Mutations in a minibinder designed against poxviral glutaredoxin-1

The target was glutaredoxin-1 from the Poxviridae, with the sequence: MAQKFVTDKIKEDRITLFIKEGCPFCKRAIDFLTQRQFRKYKLSIYDIAEFKQEHELRDYFYTSTGANTVPRIFIGLTSIGGYSDMIELYQTGELYDMISVAKC

The starting minibinder, which served as the first baseline, was: VEELVREVVRLIRENGLTSPEDWEDVFMNGLEEYVRTNGASKEERREYARLAREAMRELAAAA

The two are predicted to dock like this:
Amino acid sequence: MAQKFVTDKIKEDRITLFIKEGCPFCKRAIDFLTQRQFRKYKLSIYDIAEFKQEHELRDYFYTSTGANTVPRIFIGLTSIGGYSDMIELYQTGELYDMISVAKC
Amino acid sequence: VEELVREVVRLIRENGLTSPEDWEDVFMNGLEEYVRTNGASKEERREYARLAREAMRELAAAA
């Protein structure tokens, strides 16, 4: 069930965020990805509260992406990890490379 | 690591988080960020975990 929840929502043509309302690192990720330089890319945001069994979803994130924290960030179908992972990729220039490889 | 735990507690309070699951999430995100910048030994990770658990007990008692 958790896998289907995630795979139904991630798409090749967009950036997908899994967040939880009130989480400060999720707010940072949303603020970052809504800046002007990312305006042309599709951004989908899903609150993990939408999934009934939060523990099960976090366990799936841990086994599939390496961490059970939110935000969980996907460029197309590829996990890039969480907020700190995204910022590092941005600082090295790799984030844009990944976006261009995906159909975003 | 004591400073990092204090910063995370401040974030938890500033954002009005009242659930232990949410507290744990912020503590883990904070550690992930710290490790990316500074690295952390096994001892530092254990000390952080101990201090985080202590901080969460204090947060729960204040609720």

All structures and binding effects described here were model predictions, and experiments might show otherwise.

The first mutant combined glycine 30 to threonine with glutamate 32 to lysine and, per the model, probably impaired recognition of the target severely. Both positions lay in the binder's second helix, where Gly30 had grazed the target's Phe25, and Glu32 its Ala67, Thr69 and Ser84. No reliable bound structure emerged, so the mutations could not be judged separately, and the baseline stood.

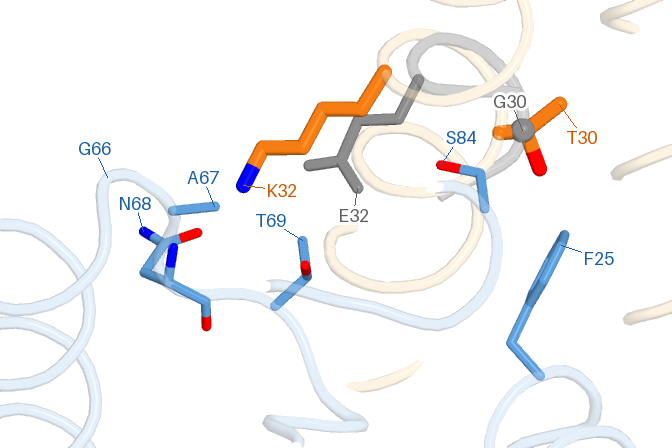
Glycine 30 to threonine and glutamate 32 to lysine, overlaid on the baseline pose near target Phe25, Thr69 and Ser84, with old side chains gray, new ones orange and target residues blue. Each close-up shows one of several predicted models, with close polar atoms joined by dashes; the text follows the consensus of the predictions, so the two can differ.

With asparagine 29 to glycine and glutamate 33 to asparagine, the target was expected to be held far more weakly. Asn29 had rested against the target's Phe25 and hydrogen-bonded to its Val70 backbone, while Glu33 had formed a salt bridge with target Arg28. The mutant could not be placed with confidence and was discarded. Lost contacts may have contributed, as may glycine's tendency to loosen a helix.

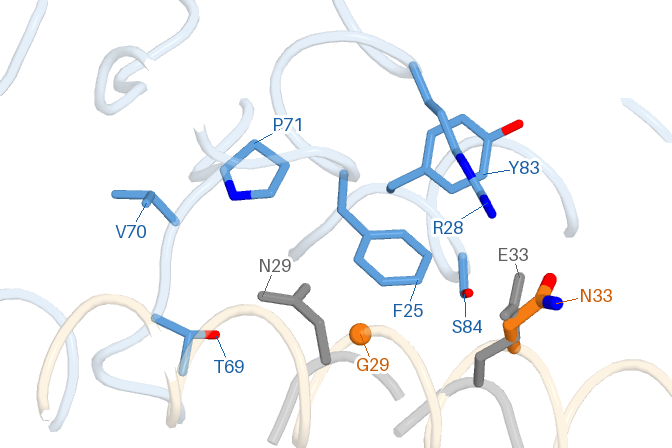
Asparagine 29 to glycine and glutamate 33 to asparagine, with target Phe25, Arg28 and Val70.

Predicted binding under glutamate 32 to lysine alone was greatly impaired. The bound position was again uncertain, and the mutation was set aside. Charge reversal thus sufficed to upset this baseline without Thr30, although the faint contacts of Glu32 did not explain why.

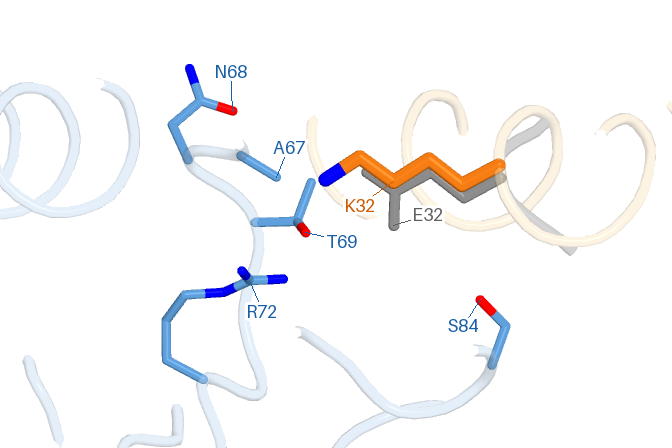
Glutamate 32 to lysine, overlaid on the baseline pose near target Ala67, Thr69, Arg72 and Ser84.

Asparagine 29 to leucine probably damaged recognition badly, according to the model, and was rejected. No dependable complex was obtained. Leucine resembles asparagine in size but lacks its amide, which suggested that the hydrogen bond to the target's Val70 backbone mattered more than a hydrophobic partner for its Phe25.

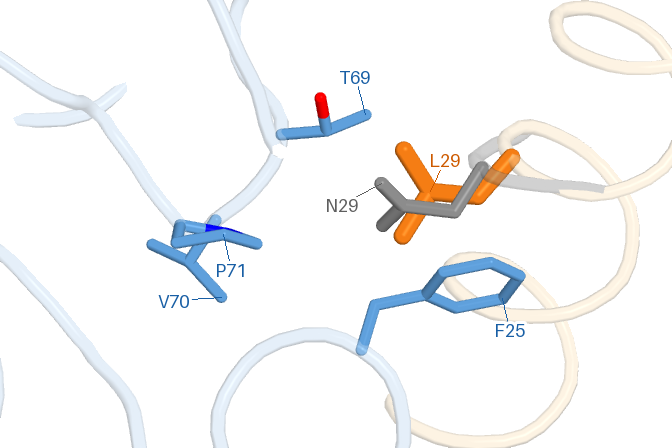
Asparagine 29 to leucine, with target Phe25, Thr69, Val70 and Pro71.

Had leucine 17 to alanine and glutamate 21 to methionine been adopted, the modelled hold on the target would have been weaker. Leu17, in the loop before the second helix, had lain against target Gly22, which alanine scarcely reached. Binder Glu21 had hydrogen-bonded to target His55 while sitting near the like charge of Glu54. Methionine instead lay against Glu54, His55 and Arg58, and binder Arg36 gained hydrogen bonds to target Ser84. The lost loop packing or His55 bond may have outweighed these gains, and neither mutation was kept.

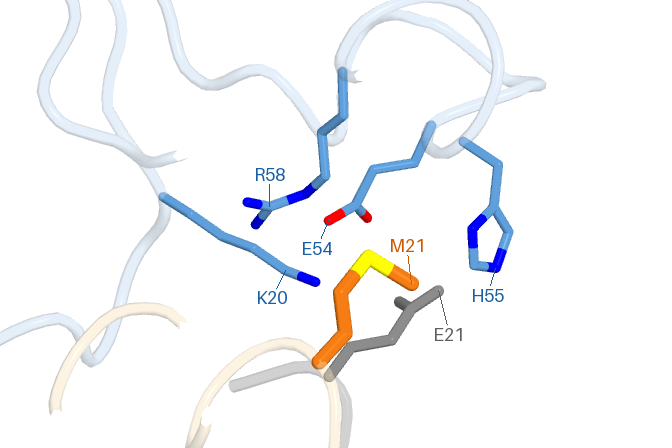
Glutamate 21 to methionine, with target Lys20, Glu54, His55 and Arg58.

Computed binding under asparagine 15 to leucine was much poorer, leaving the baseline unchanged. Asn15, in the first helix, had leaned on the target's Pro24. Leucine could in principle pack on a proline ring too, so that contact did not account for the mutant's lack of a credible bound structure.

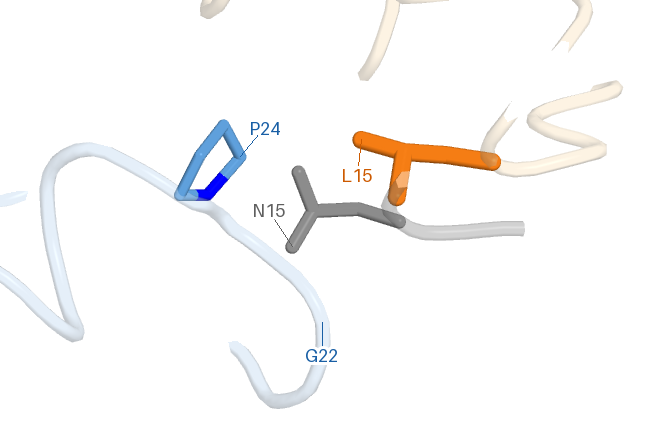
Asparagine 15 to leucine, with target Gly22 and Pro24.

By the model's account, glutamate 33 to arginine probably impaired recognition heavily. It replaced the salt-bridge partner of target Arg28 with another positive charge, making repulsion a plausible cause. The mutant found no settled placement and was dropped.

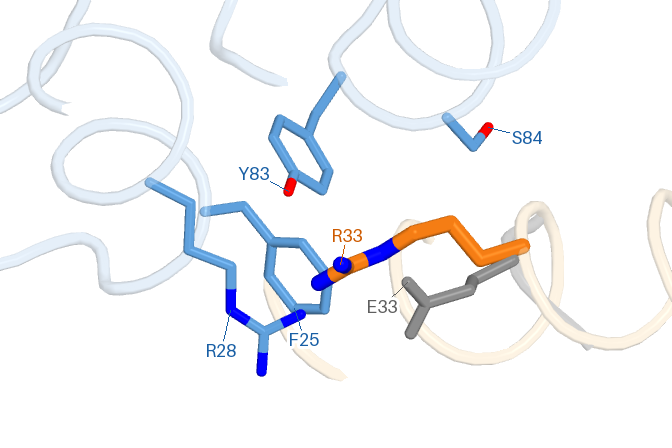
Glutamate 33 to arginine, overlaid on the baseline pose near target Phe25, Arg28, Tyr83 and Ser84.

Were asparagine 29 to phenylalanine adopted, the predicted grip would be far weaker. Its complex was likewise uncertain, and asparagine was retained. Glycine, leucine and phenylalanine differ widely in size, yet none has a side chain able to hydrogen-bond to the target's Val70 backbone, a shared deficiency that could explain all three results.

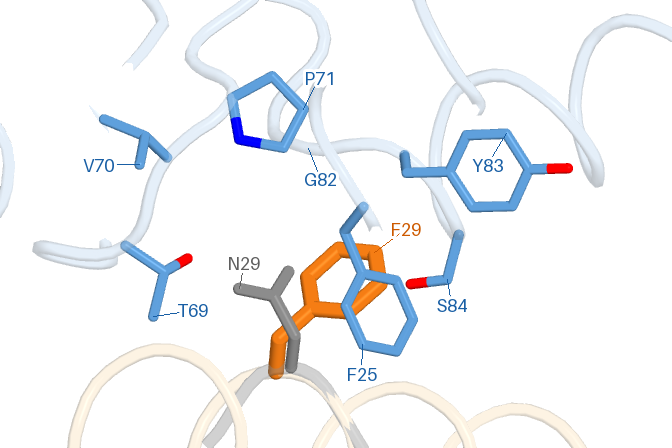
Asparagine 29 to phenylalanine, overlaid on the baseline pose near target Phe25, Val70 and Pro71.

Binding under valine 26 to leucine was predicted to fall sharply. Val26, in the second helix, had nestled against the target's Pro24 and Phe25, whereas the mutant gave no trustworthy arrangement and was not pursued. Since both side chains are hydrophobic, the site probably selected for shape, with little room for the longer leucine.

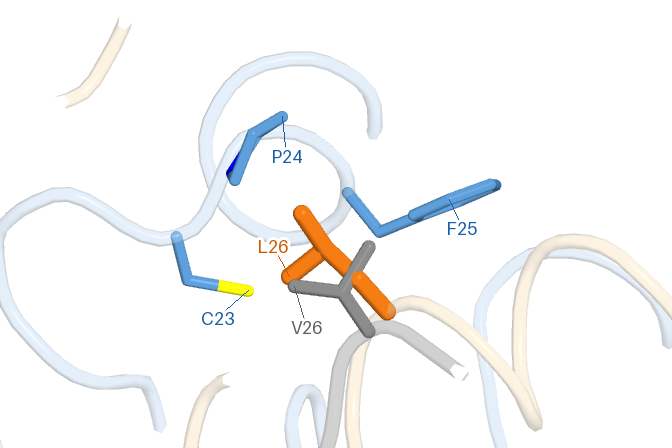
Valine 26 to leucine, with target Cys23, Pro24 and Phe25.

Per the model, glutamate 32 to aspartate probably impaired recognition, and it was not kept. The shorter acid brushed only target Ser84, no longer reaching Ala67 or Thr69, while binder Glu21 and Asp25 gained packing on target Arg58 and Val70, respectively. These small shifts explained little, although aspartate's lower preference for helices may have played a part.

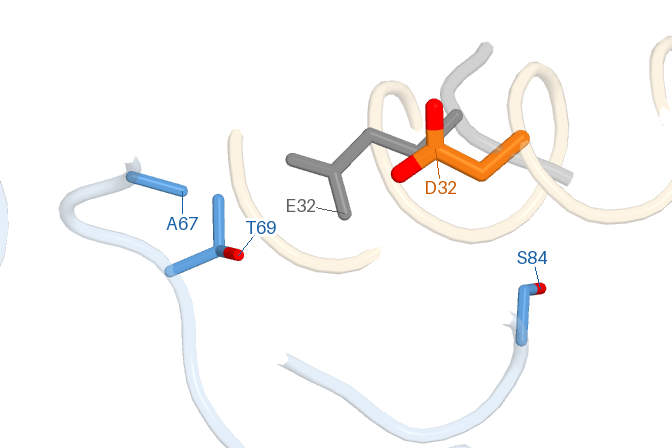
Glutamate 32 to aspartate, with target Ala67, Thr69 and Ser84.

With glutamate 32 to aspartate and arginine 36 to serine together, the target was expected to be held much more loosely. Arg36, further along the second helix, had lain across target Ser84, Asp85 and Glu88, forming salt bridges with both acids. The discarded mutant had no well-defined complex and fared worse than Asp32 alone, implying a need for arginine's reach or charge.

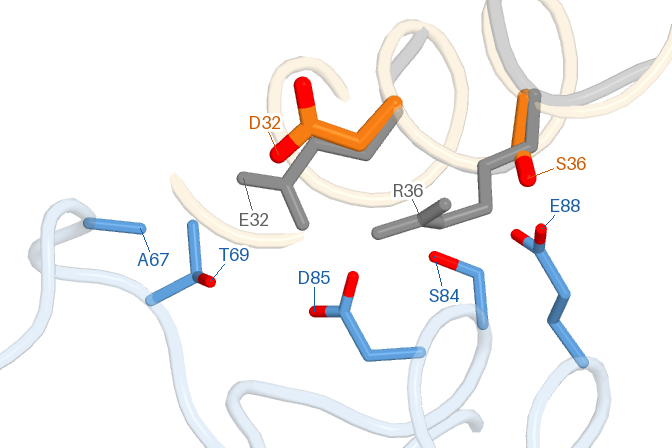
Glutamate 32 to aspartate and arginine 36 to serine, overlaid on the baseline pose near target Ser84, Asp85 and Glu88.

Modelled binding under aspartate 22 to glutamine was strongly impaired. Asp22, early in the second helix, had packed and formed a salt bridge with target Lys20, though close to the like charge of Glu54. Glutamine instead hydrogen-bonded to the backbone of the target's Glu21, while the binder's own Glu21 gained packing on target Arg58. The longer side chain perhaps fitted poorly beside Lys20, and the baseline remained.

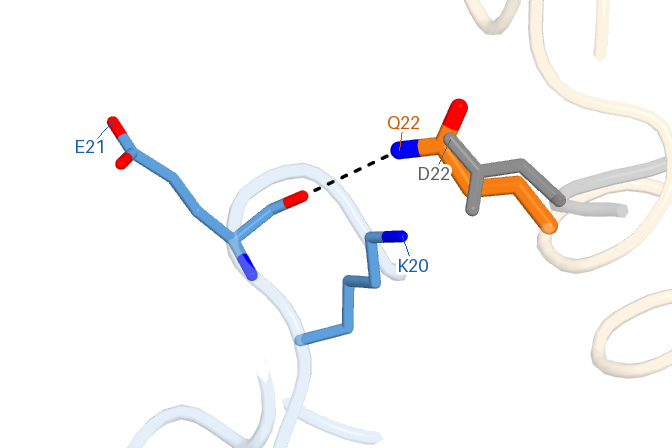
Aspartate 22 to glutamine, with target Lys20 and Glu21.

The model indicated that glutamate 32 to glutamine with arginine 36 to methionine probably disrupted recognition severely. No convincing complex formed, and both were rejected. Methionine preserved much of arginine's length but none of its charge, consistent with a need for a basic, hydrogen-bonding group at position 36, although Gln32 may have shared responsibility.

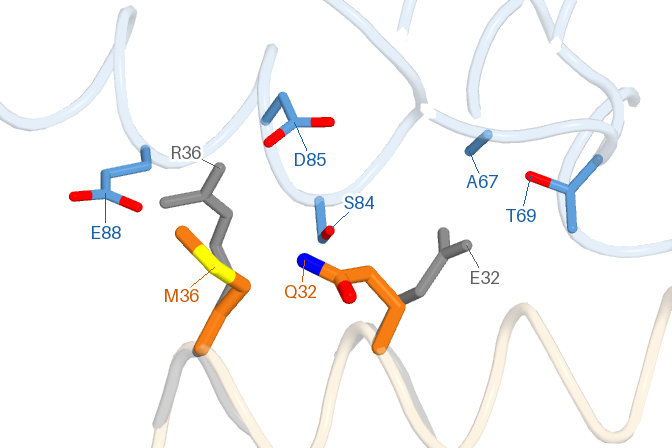
Glutamate 32 to glutamine and arginine 36 to methionine, overlaid on the baseline pose near target Ser84, Asp85 and Glu88.

With glutamate 21 to tyrosine and aspartate 22 to serine, the target was predicted to be held more tightly, and this mutant became the baseline. Tyrosine spread across target Glu54, His55 and Arg58, serine only skimmed Lys20, and the backbone of binder Glu33 gained a hydrogen bond to target Ser84. The Lys20 salt bridge was therefore dispensable here. Removing two negative charges near Glu54 and adding an aromatic surface probably helped, but neither mutation could be credited alone, particularly as Met21 had reached the same residues in a poorer mutant.

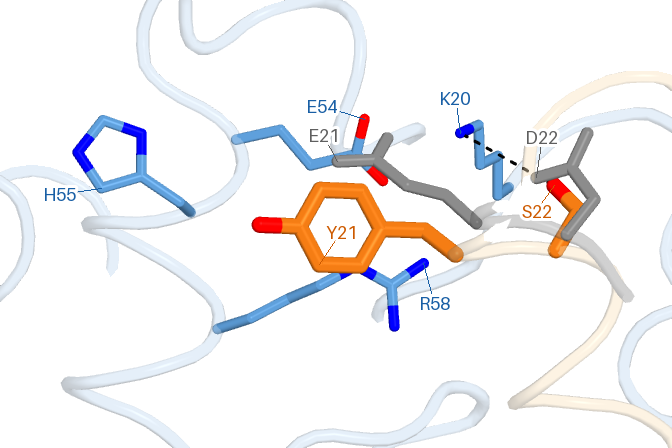
Glutamate 21 to tyrosine and aspartate 22 to serine, with target Lys20, Glu54, His55 and Arg58.

Computed binding under alanine 63 to glutamine was improved, and the mutation joined the baseline. Neither residue at the binder's C-terminus made lasting contact with the target, so the interface offered no explanation.

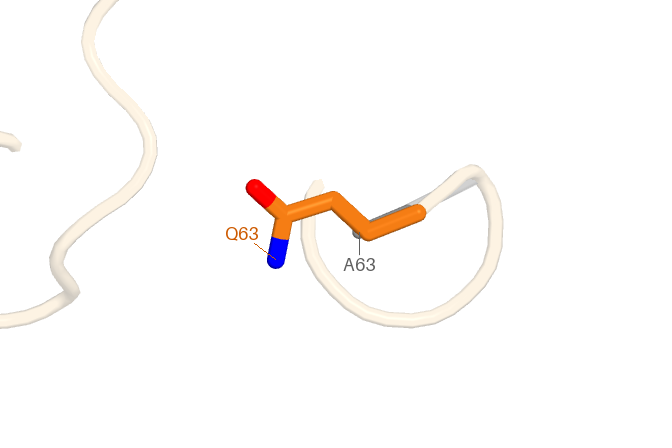
Alanine 63 to glutamine, with no target residue near enough to be drawn.

Glutamate 32 to lysine, made on this updated baseline, probably enhanced recognition according to the model, and was carried forward. Where glutamate had only grazed target Ser84, lysine packed against it and formed a salt bridge with Asp85. Binder Glu33 gained a further hydrogen bond to Ser84 but lost its salt bridge with Arg28, and binder Asn15 lost its packing on Pro24. The same mutation had been highly unfavorable in the starting design, so the intervening changes had perhaps adjusted the helix enough for lysine to use the acidic site.

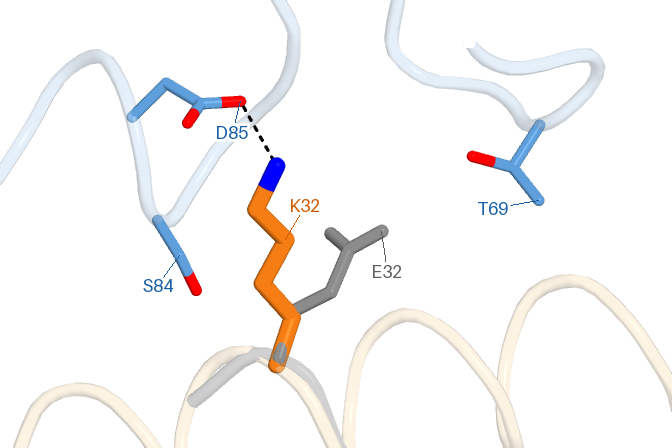
Glutamate 32 to lysine, with target Thr69, Ser84 and Asp85.

The best design thus carried Tyr21, Ser22, Lys32 and Gln63. It was predicted to bind far better than the starting design, through a confidently modelled interface, and its sequence was: VEELVREVVRLIRENGLTSPYSWEDVFMNGLKEYVRTNGASKEERREYARLAREAMRELAAAQ

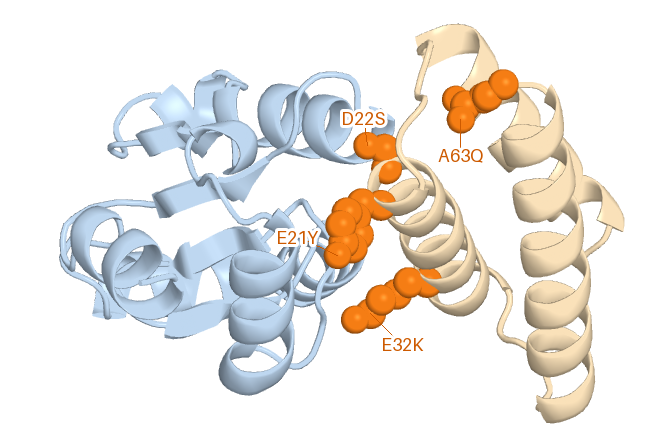
The whole final complex, with the target pale blue, the binder pale orange and side chains that differ from the start as orange spheres.

Overall, the predictions favored an interface carried by the binder's second helix, supported by Leu17 against target Gly22. At its center they favored a compact hydrophobic Val26 on target Pro24 and Phe25, and a polar Asn29 bonded to the Val70 backbone. Asp25, never varied, also bonded to that backbone and paired with target Arg58, while Met28 rested on Thr69. At one end, the preferred combination was an aromatic Tyr21 over target Glu54, His55 and Arg58 with a small, neutral Ser22, which hydrogen-bonded to His55 and Lys20, respectively, in the final complex. At the other, long basic side chains suited the acidic surface, with Lys32 paired to target Asp85 and Arg36 lying on Ser84, Ile87 and Glu88 and bonding to Gln91. Between them, Glu33 engaged target Tyr83 and Ser84.

The predictions disfavored leucine at positions 15 and 26, glutamine at 22, nonpolar residues at 29, aspartate at 32, arginine at 33 and, in double mutants, uncharged residues at 36. They favored lysine at 32 only once Tyr21, Ser22 and Gln63 were present.